# Mutating a nanobody against a DUF4304 domain-containing protein

The target is a DUF4304 domain-containing protein from Bacteroidota.

Target sequence: MDLTFEKRWRNLLKRMEQRFEAPVDLNGLVFLVGVQELGQHARAFKKDEKVNLMHIGICVLLLPYGYYRELGRDADGWPHFERDRELPPLTGKEQERLMKEALLDYFER

Starting nanobody, numbered sequentially along the chain: QLQLVESGGGLVQAGGSMRLSCAASRNIGDYTVGWHRQAPGKQRELVAKIFWFFEIYADSVKGRFTISRDNTKNTVYLQMNSLKVEDTAVYYCAASLYGPSEEYWGQGTQVTVSS

Here is the predicted structure of the unmutated complex.
Amino acid sequence: MDLTFEKRWRNLLKRMEQRFEAPVDLNGLVFLVGVQELGQHARAFKKDEKVNLMHIGICVLLLPYGYYRELGRDADGWPHFERDRELPPLTGKEQERLMKEALLDYFER
Amino acid sequence: QLQLVESGGGLVQAGGSMRLSCAASRNIGDYTVGWHRQAPGKQRELVAKIFWFFEIYADSVKGRFTISRDNTKNTVYLQMNSLKVEDTAVYYCAASLYGPSEEYWGQGTQVTVSS
Repeated sequence: MDLTFEKRWRNLLKRMEQRFEAPVDLNGLVFLVGVQELGQHARAFKKDEKVNLMHIGICVLLLPYGYYRELGRDADGWPHFERDRELPPLTGKEQERLMKEALLDYFER
Repeated sequence: QLQLVESGGGLVQAGGSMRLSCAASRNIGDYTVGWHRQAPGKQRELVAKIFWFFEIYADSVKGRFTISRDNTKNTVYLQMNSLKVEDTAVYYCAASLYGPSEEYWGQGTQVTVSS
């Protein structure tokens, strides 16, 4: 385990918790990436929209890794993605680590 | 093309447990995979979804059902506990890569809960 990685992760969480004045976890950060990519005005999202925002967030985070490519937006402004490269069969812990790495890259740039 | 095959359905007494399996023909690690069910005379409804480590449940099954996956086996599971007669339905595995716009469906497996 890279001690520098864990410190970067905790610092990101603290920074985001200060910004939003609320607890923030991994799921919350992925959601925020999805909301940022959607780019609509602040609004309440329905349950199925929140699921789609999580999906969008993961796709955006994995764009630099070459797993997804952008397809554009539909009539309602929602972005769509296509898998460009197959992911290896990752365990849940490996998926979580990859997402943390991608979030650090996303927010530290 | 993605193929999905459900198994594990059957007859169970109310209060019992059952586990459904959905075997995929290829790696589904980046797919959204879910279970839907349709009782006789009713509309098909979402039961649970899993995408990476995110899990979503219908209110009617929350706390009783657990969705999980083993990406090394290309398999998604639905653990159903504290079963009720109202859970009687055909259960379908479904997957999509881009949320609801692209869906693949299995053939379904019958779950019958007797009182």

Every structure and outcome here is a computed prediction, not a laboratory measurement.

## Y98E in CDR3

The binder is altered by Y98E, and its predicted grip stays about the same. The tyrosine lies against target F81 and E82 and hydrogen bonds to the R83 backbone. Glutamate gives this up and sits near the like-charged E82, so the contacts don't explain the tolerance. The starting design remains the template, the best design so far.

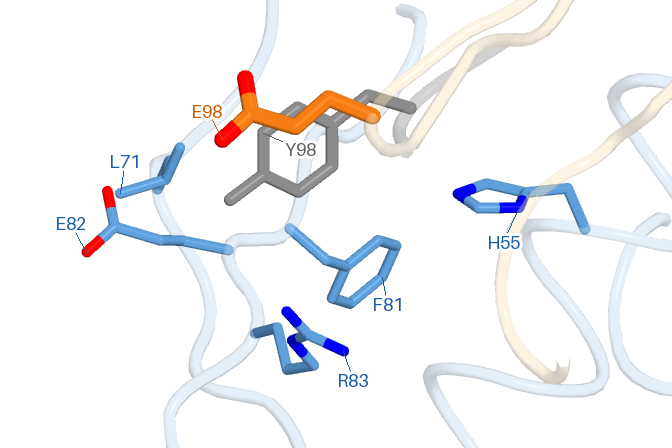
Y98E near target F81, E82 and R83, with the old side chain gray, the new one orange and target residues blue. In every panel, a dashed line is a polar contact in that particular model; the text goes by what most predictions agree on, which may be fewer bonds.

## G99E in CDR3

Applied to the template, G99E is predicted to favor binding. Glycine offers a backbone hydrogen bond to target H55, whereas glutamate rests against H80 and F81 and hydrogen bonds to H80. That reach plausibly outweighs losses elsewhere, including binder D59's salt bridge to target K47. G99E is carried forward.

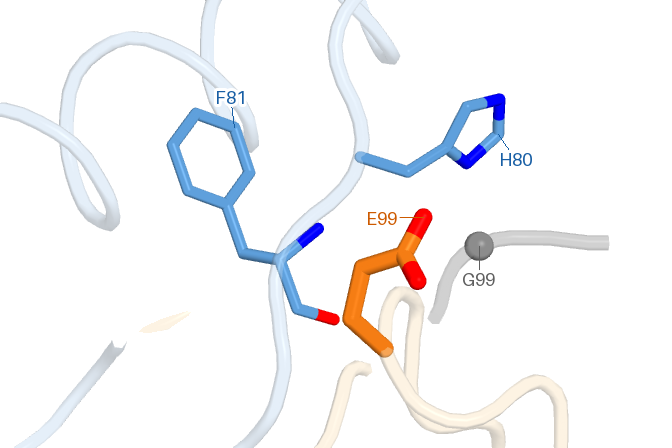
G99E beside target H80 and F81, with the old binder laid onto the new pose.

## W52F in CDR2

W52F is expected to leave the binder less able to bind. The tryptophan spans a largely hydrophobic patch of target I58, L62, L87, Q95 and M99. A smaller ring may cover it less well, though the variant cannot be placed reliably enough to tell. W52 stays.

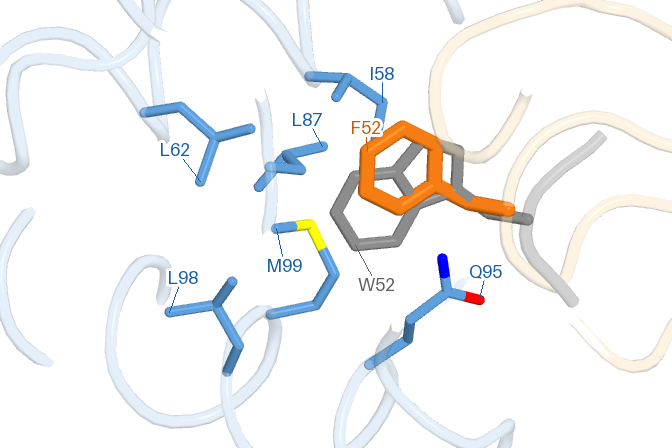
W52F among target I58, L62, L87 and M99.

## F51Y in CDR2

The design bearing F51Y is predicted to perform like the template. The ring still meets target H55 and I58, and tyrosine adds a hydrogen bond to H55, perhaps only repaying the cost of desolvating its hydroxyl. The template is unchanged.

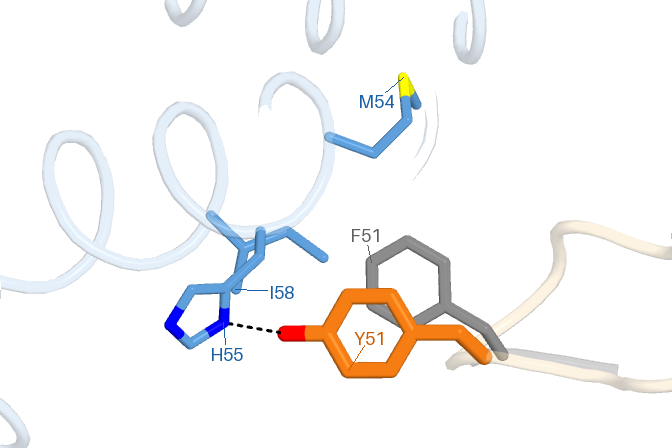
F51Y beside target M54, H55 and I58.

## F51M in CDR2

With F51M, the modelled grip is much as it was. Methionine keeps contact with target H55 and trades I58 for M54, while binder F54 picks up I58. A flexible hydrophobic chain can apparently stand in for the ring, but it is not adopted.

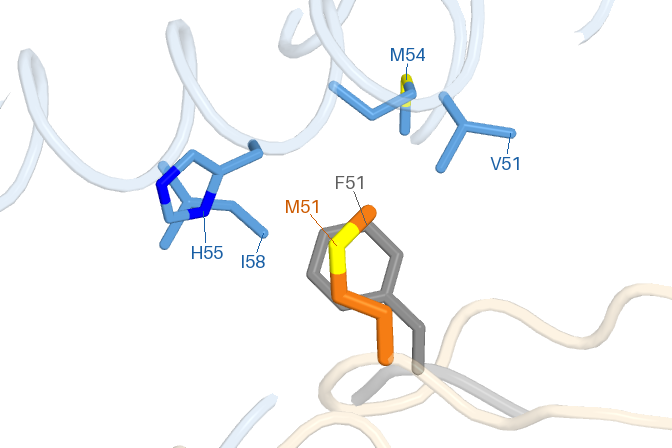
F51M near target M54, H55 and I58.

## D30I in CDR1 and F53Y in CDR2

Together, D30I and F53Y strongly disfavor predicted binding. Isoleucine cannot make D30's salt bridge to target R83, and tyrosine adds a hydroxyl to a ring lying against target L26, N27, Q95, E96 and M99. No reliable arrangement emerges, and either mutation could be responsible. Both are dropped.

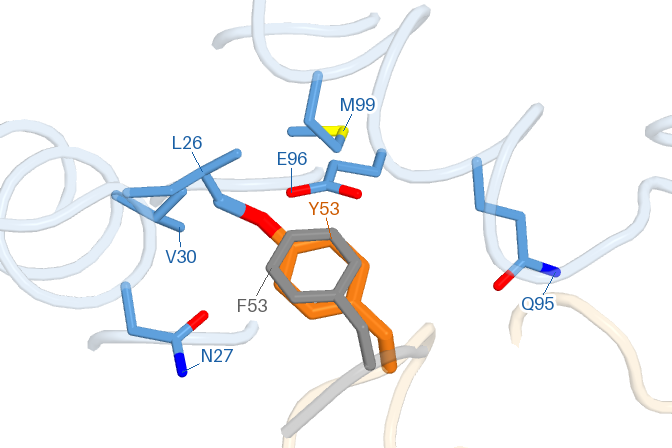
F53Y among target L26, N27, E96 and M99.

## W52L in CDR2

The W52L design is expected to bind less well, and its placement is uncertain. Leucine is hydrophobic but probably too small to bridge target I58, L62, L87 and M99 as the indole does. The template keeps W52.

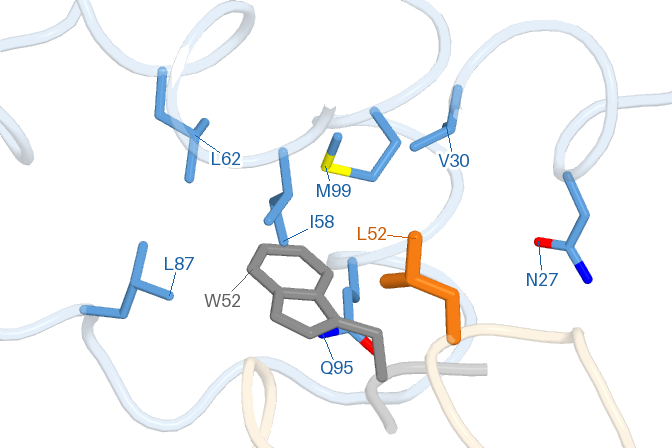
W52L with target I58, L62, L87 and M99.

## F53L in CDR2 and Y98P in CDR3

The binder bearing F53L and Y98P is predicted to outperform the template. Of the phenylalanine's contacts, leucine retains only target E96. Proline touches target H55, where tyrosine also reached target N52 and I56. Meanwhile binder F54 and I56 regain target I58 and V51, respectively, so the smaller residues may let their neighbors settle. Neither mutation can be credited alone, and both are kept.

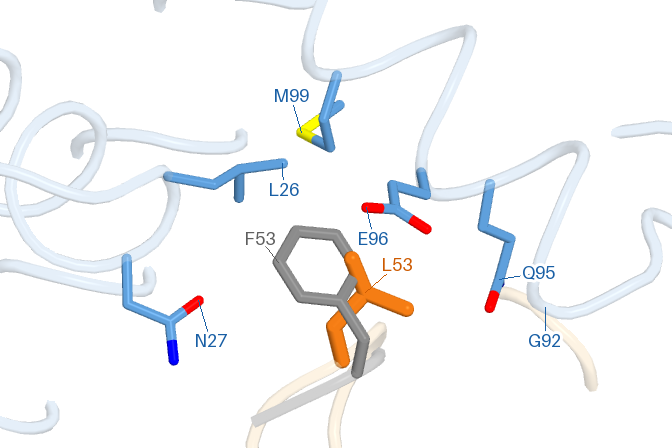
F53L near target L26, E96 and M99.

## G29V in CDR1

G29V tightens the predicted grip. Glycine's backbone hydrogen bond to target Q95 gives way to valine nestling against the loop residues L87, P89 and L90, while binder N71 takes up a hydrogen bond to Q95. Covering this nonpolar loop probably accounts for the gain. V29 joins the template.

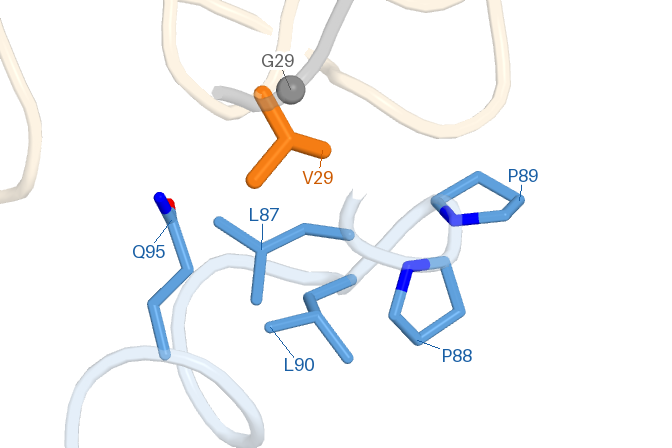
G29V beside target L87, P89, L90 and Q95.

## L53Y in CDR2

On this template, L53Y is predicted to disfavor binding severely. Leucine touches target L26 and E96; tyrosine keeps L26 but exchanges E96 for N27 and M99. Since earlier templates accommodate phenylalanine, the hydroxyl is a plausible culprit, which would also fit the D30I and F53Y result. L53 stays.

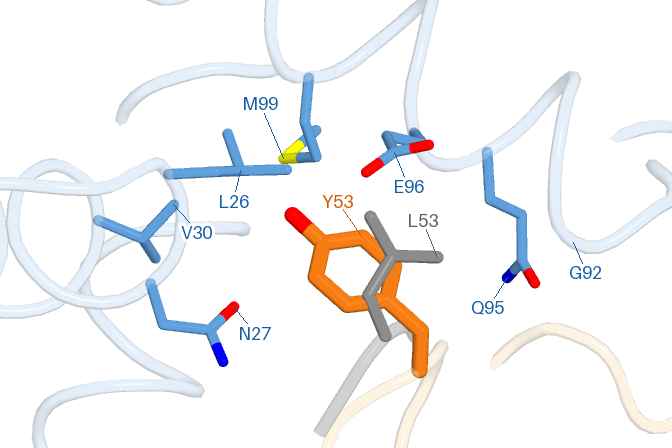
L53Y among target L26, N27, E96 and M99.

## V29K in CDR1

V29K is expected to leave the binder far less able to bind. The variant has no dependable placement, but a long, charged side chain seems ill suited to target L87, P89 and L90, which valine covers. V29 is retained.

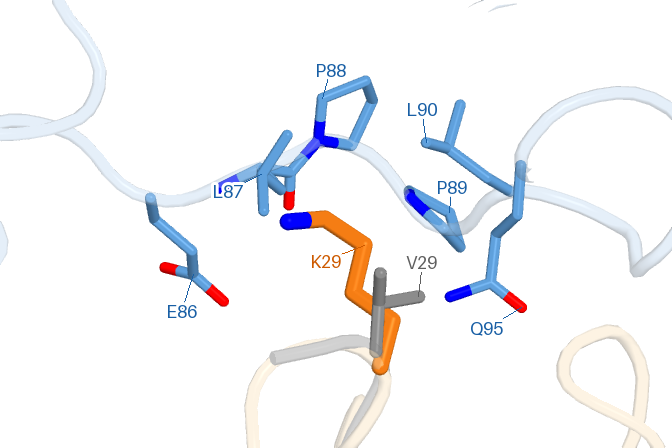
V29K near target L87, P89 and L90, with the variant laid onto the earlier design's pose.

## Y31W in CDR1

The Y31W design matches the template in predicted binding, or nearly so. Either ring only grazes target R83, suggesting a peripheral position where extra aromatic surface has little to meet. Y31 stays.

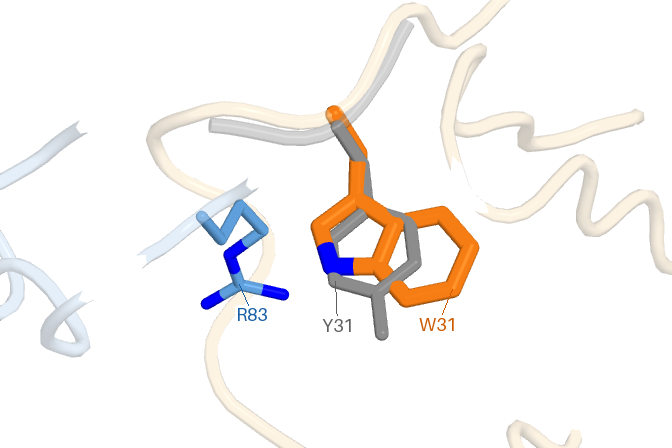
Y31W beside target R83.

## V29Y in CDR1

The binder is altered by V29Y, and its computed grip loosens sharply. Tyrosine lies on target P88 and P89, abandoning L87 and L90, and binder N27 loses its contact with P89. The ring seems too bulky for valine's place and is not kept.

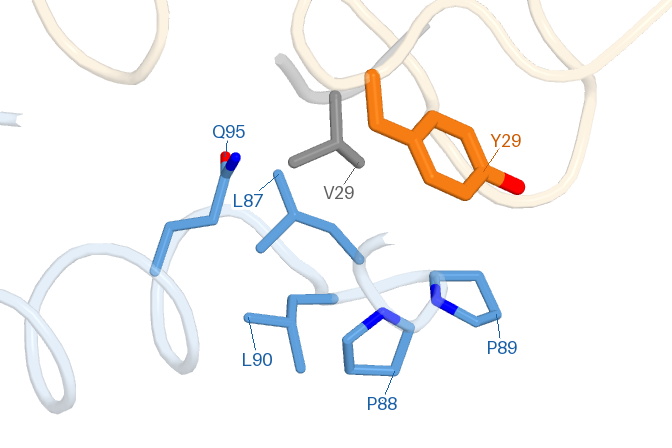
V29Y along target L87, P88, P89 and L90.

## N27H in CDR1

Applied to the template, N27H disfavors predicted binding. Histidine preserves the hydrogen bond to the target's L87 backbone and adds one to E86. However, binder V29 trades target P89 for Q95, and binder F54 loses target I58, which may cost more than the new bond gains. The asparagine stays.

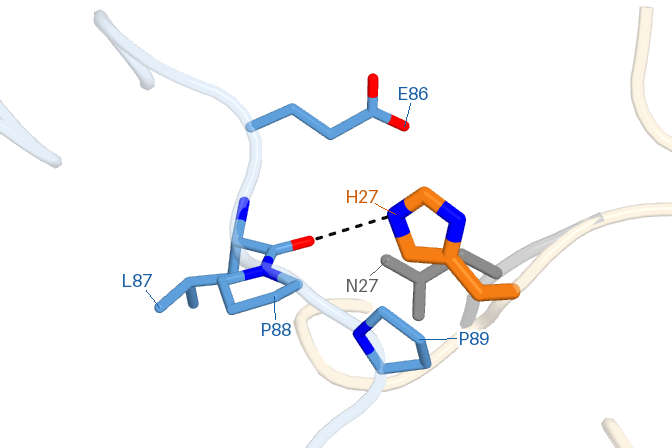
N27H beside target E86, L87 and P89.

## F51Y in CDR2 on the current template

F51Y is now expected to leave the binder better able to bind. Phenylalanine here touches target V51, M54 and I58, whereas tyrosine exchanges V51 for H55 and hydrogen bonds to it. The backbone of binder L53 also gains a hydrogen bond to target N27. In the earlier template the ring already met H55, which may be why the same mutation was neutral there. Y51 is carried forward.

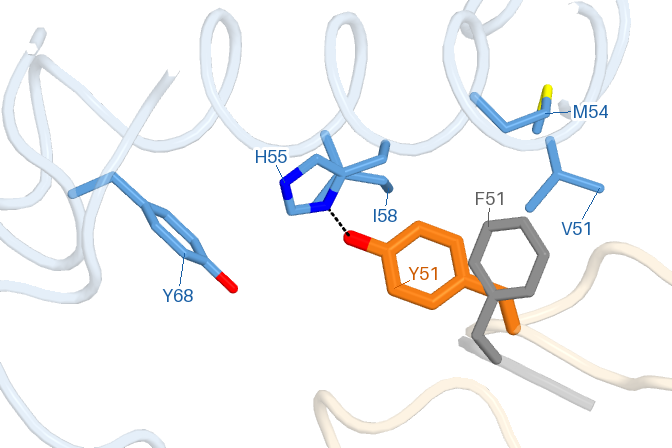
F51Y among target V51, M54, H55 and I58.

## W52F in CDR2 on the current template

This time the design bearing W52F is predicted to perform like the template. Phenylalanine holds target I58, L62, L87 and M99 but gives up L90, Q95 and L98. New hydrogen bonds from binder N27 to target E86 and binder D30 to target Y68 may compensate. W52 remains.

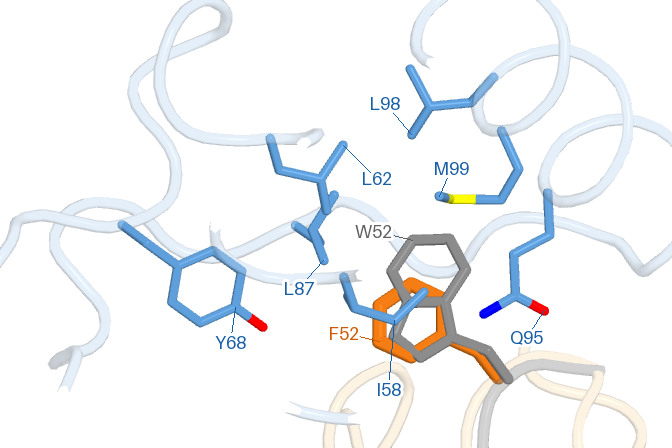
W52F among target I58, L62, L87 and M99.

## P98D in CDR3

P98D firms up the modelled grip. Proline rests on target H55, while aspartate only brushes H55 and F81, and binder E99 loses its hold on target H80. These contacts do not explain the improvement. D98 enters the template.

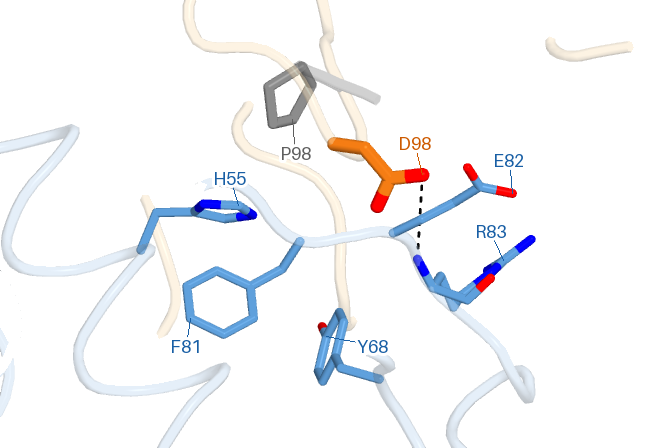
P98D near target H55 and F81.

## D30N in CDR1

D30N is predicted to disfavor binding strongly. Aspartate forms a salt bridge with target R83 and touches L87. Asparagine stays against R83 and hydrogen bonds to target Y68, but loses the bridge and L87. The two side chains are nearly the same size, so charge is the likely difference. D30 stays.

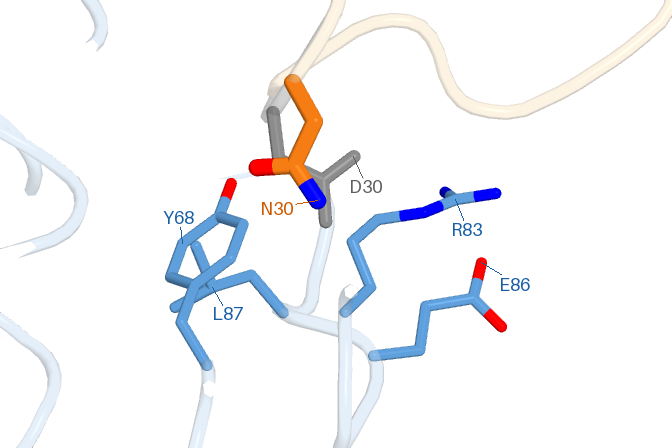
D30N beside target Y68, R83 and L87.

## The design with G29V, F51Y, F53L, Y98D and G99E

The best design overall is the template reached with P98D, and it is predicted to bind far better than the starting nanobody.

Final sequence: QLQLVESGGGLVQAGGSMRLSCAASRNIVDYTVGWHRQAPGKQRELVAKIYWLFEIYADSVKGRFTISRDNTKNTVYLQMNSLKVEDTAVYYCAASLDEPSEEYWGQGTQVTVSS

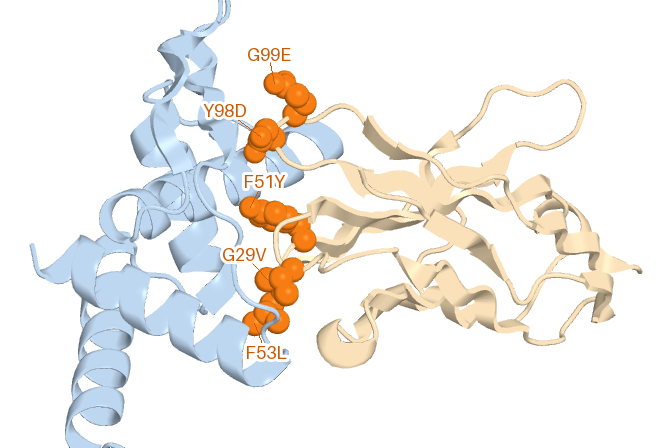
The final complex, with the target pale blue, the binder pale orange and side chains that differ from the start as orange spheres.

## What this target wants from a binder

The predictions favor a largely hydrophobic CDR2. Binder W52 covers the target patch around I58, L62, L87 and M99; smaller residues hurt on an early template, although a later one tolerates phenylalanine. Position 51 accepts phenylalanine, methionine or tyrosine, with tyrosine ahead in the later setting. At 53, leucine serves, though its gain comes paired with Y98P, and tyrosine is best avoided.

In CDR1, they favor a compact hydrophobic residue at 29 against target L87 and L90, rather than lysine or tyrosine. They also prefer asparagine to histidine at 27, and a negative charge at 30 to pair with target R83.

In CDR3, they favor glutamate at 99 and aspartate at 98, although the final contacts explain neither. Because positions 51 and 52 respond differently as the template changes, each preference is best rechecked in a new background.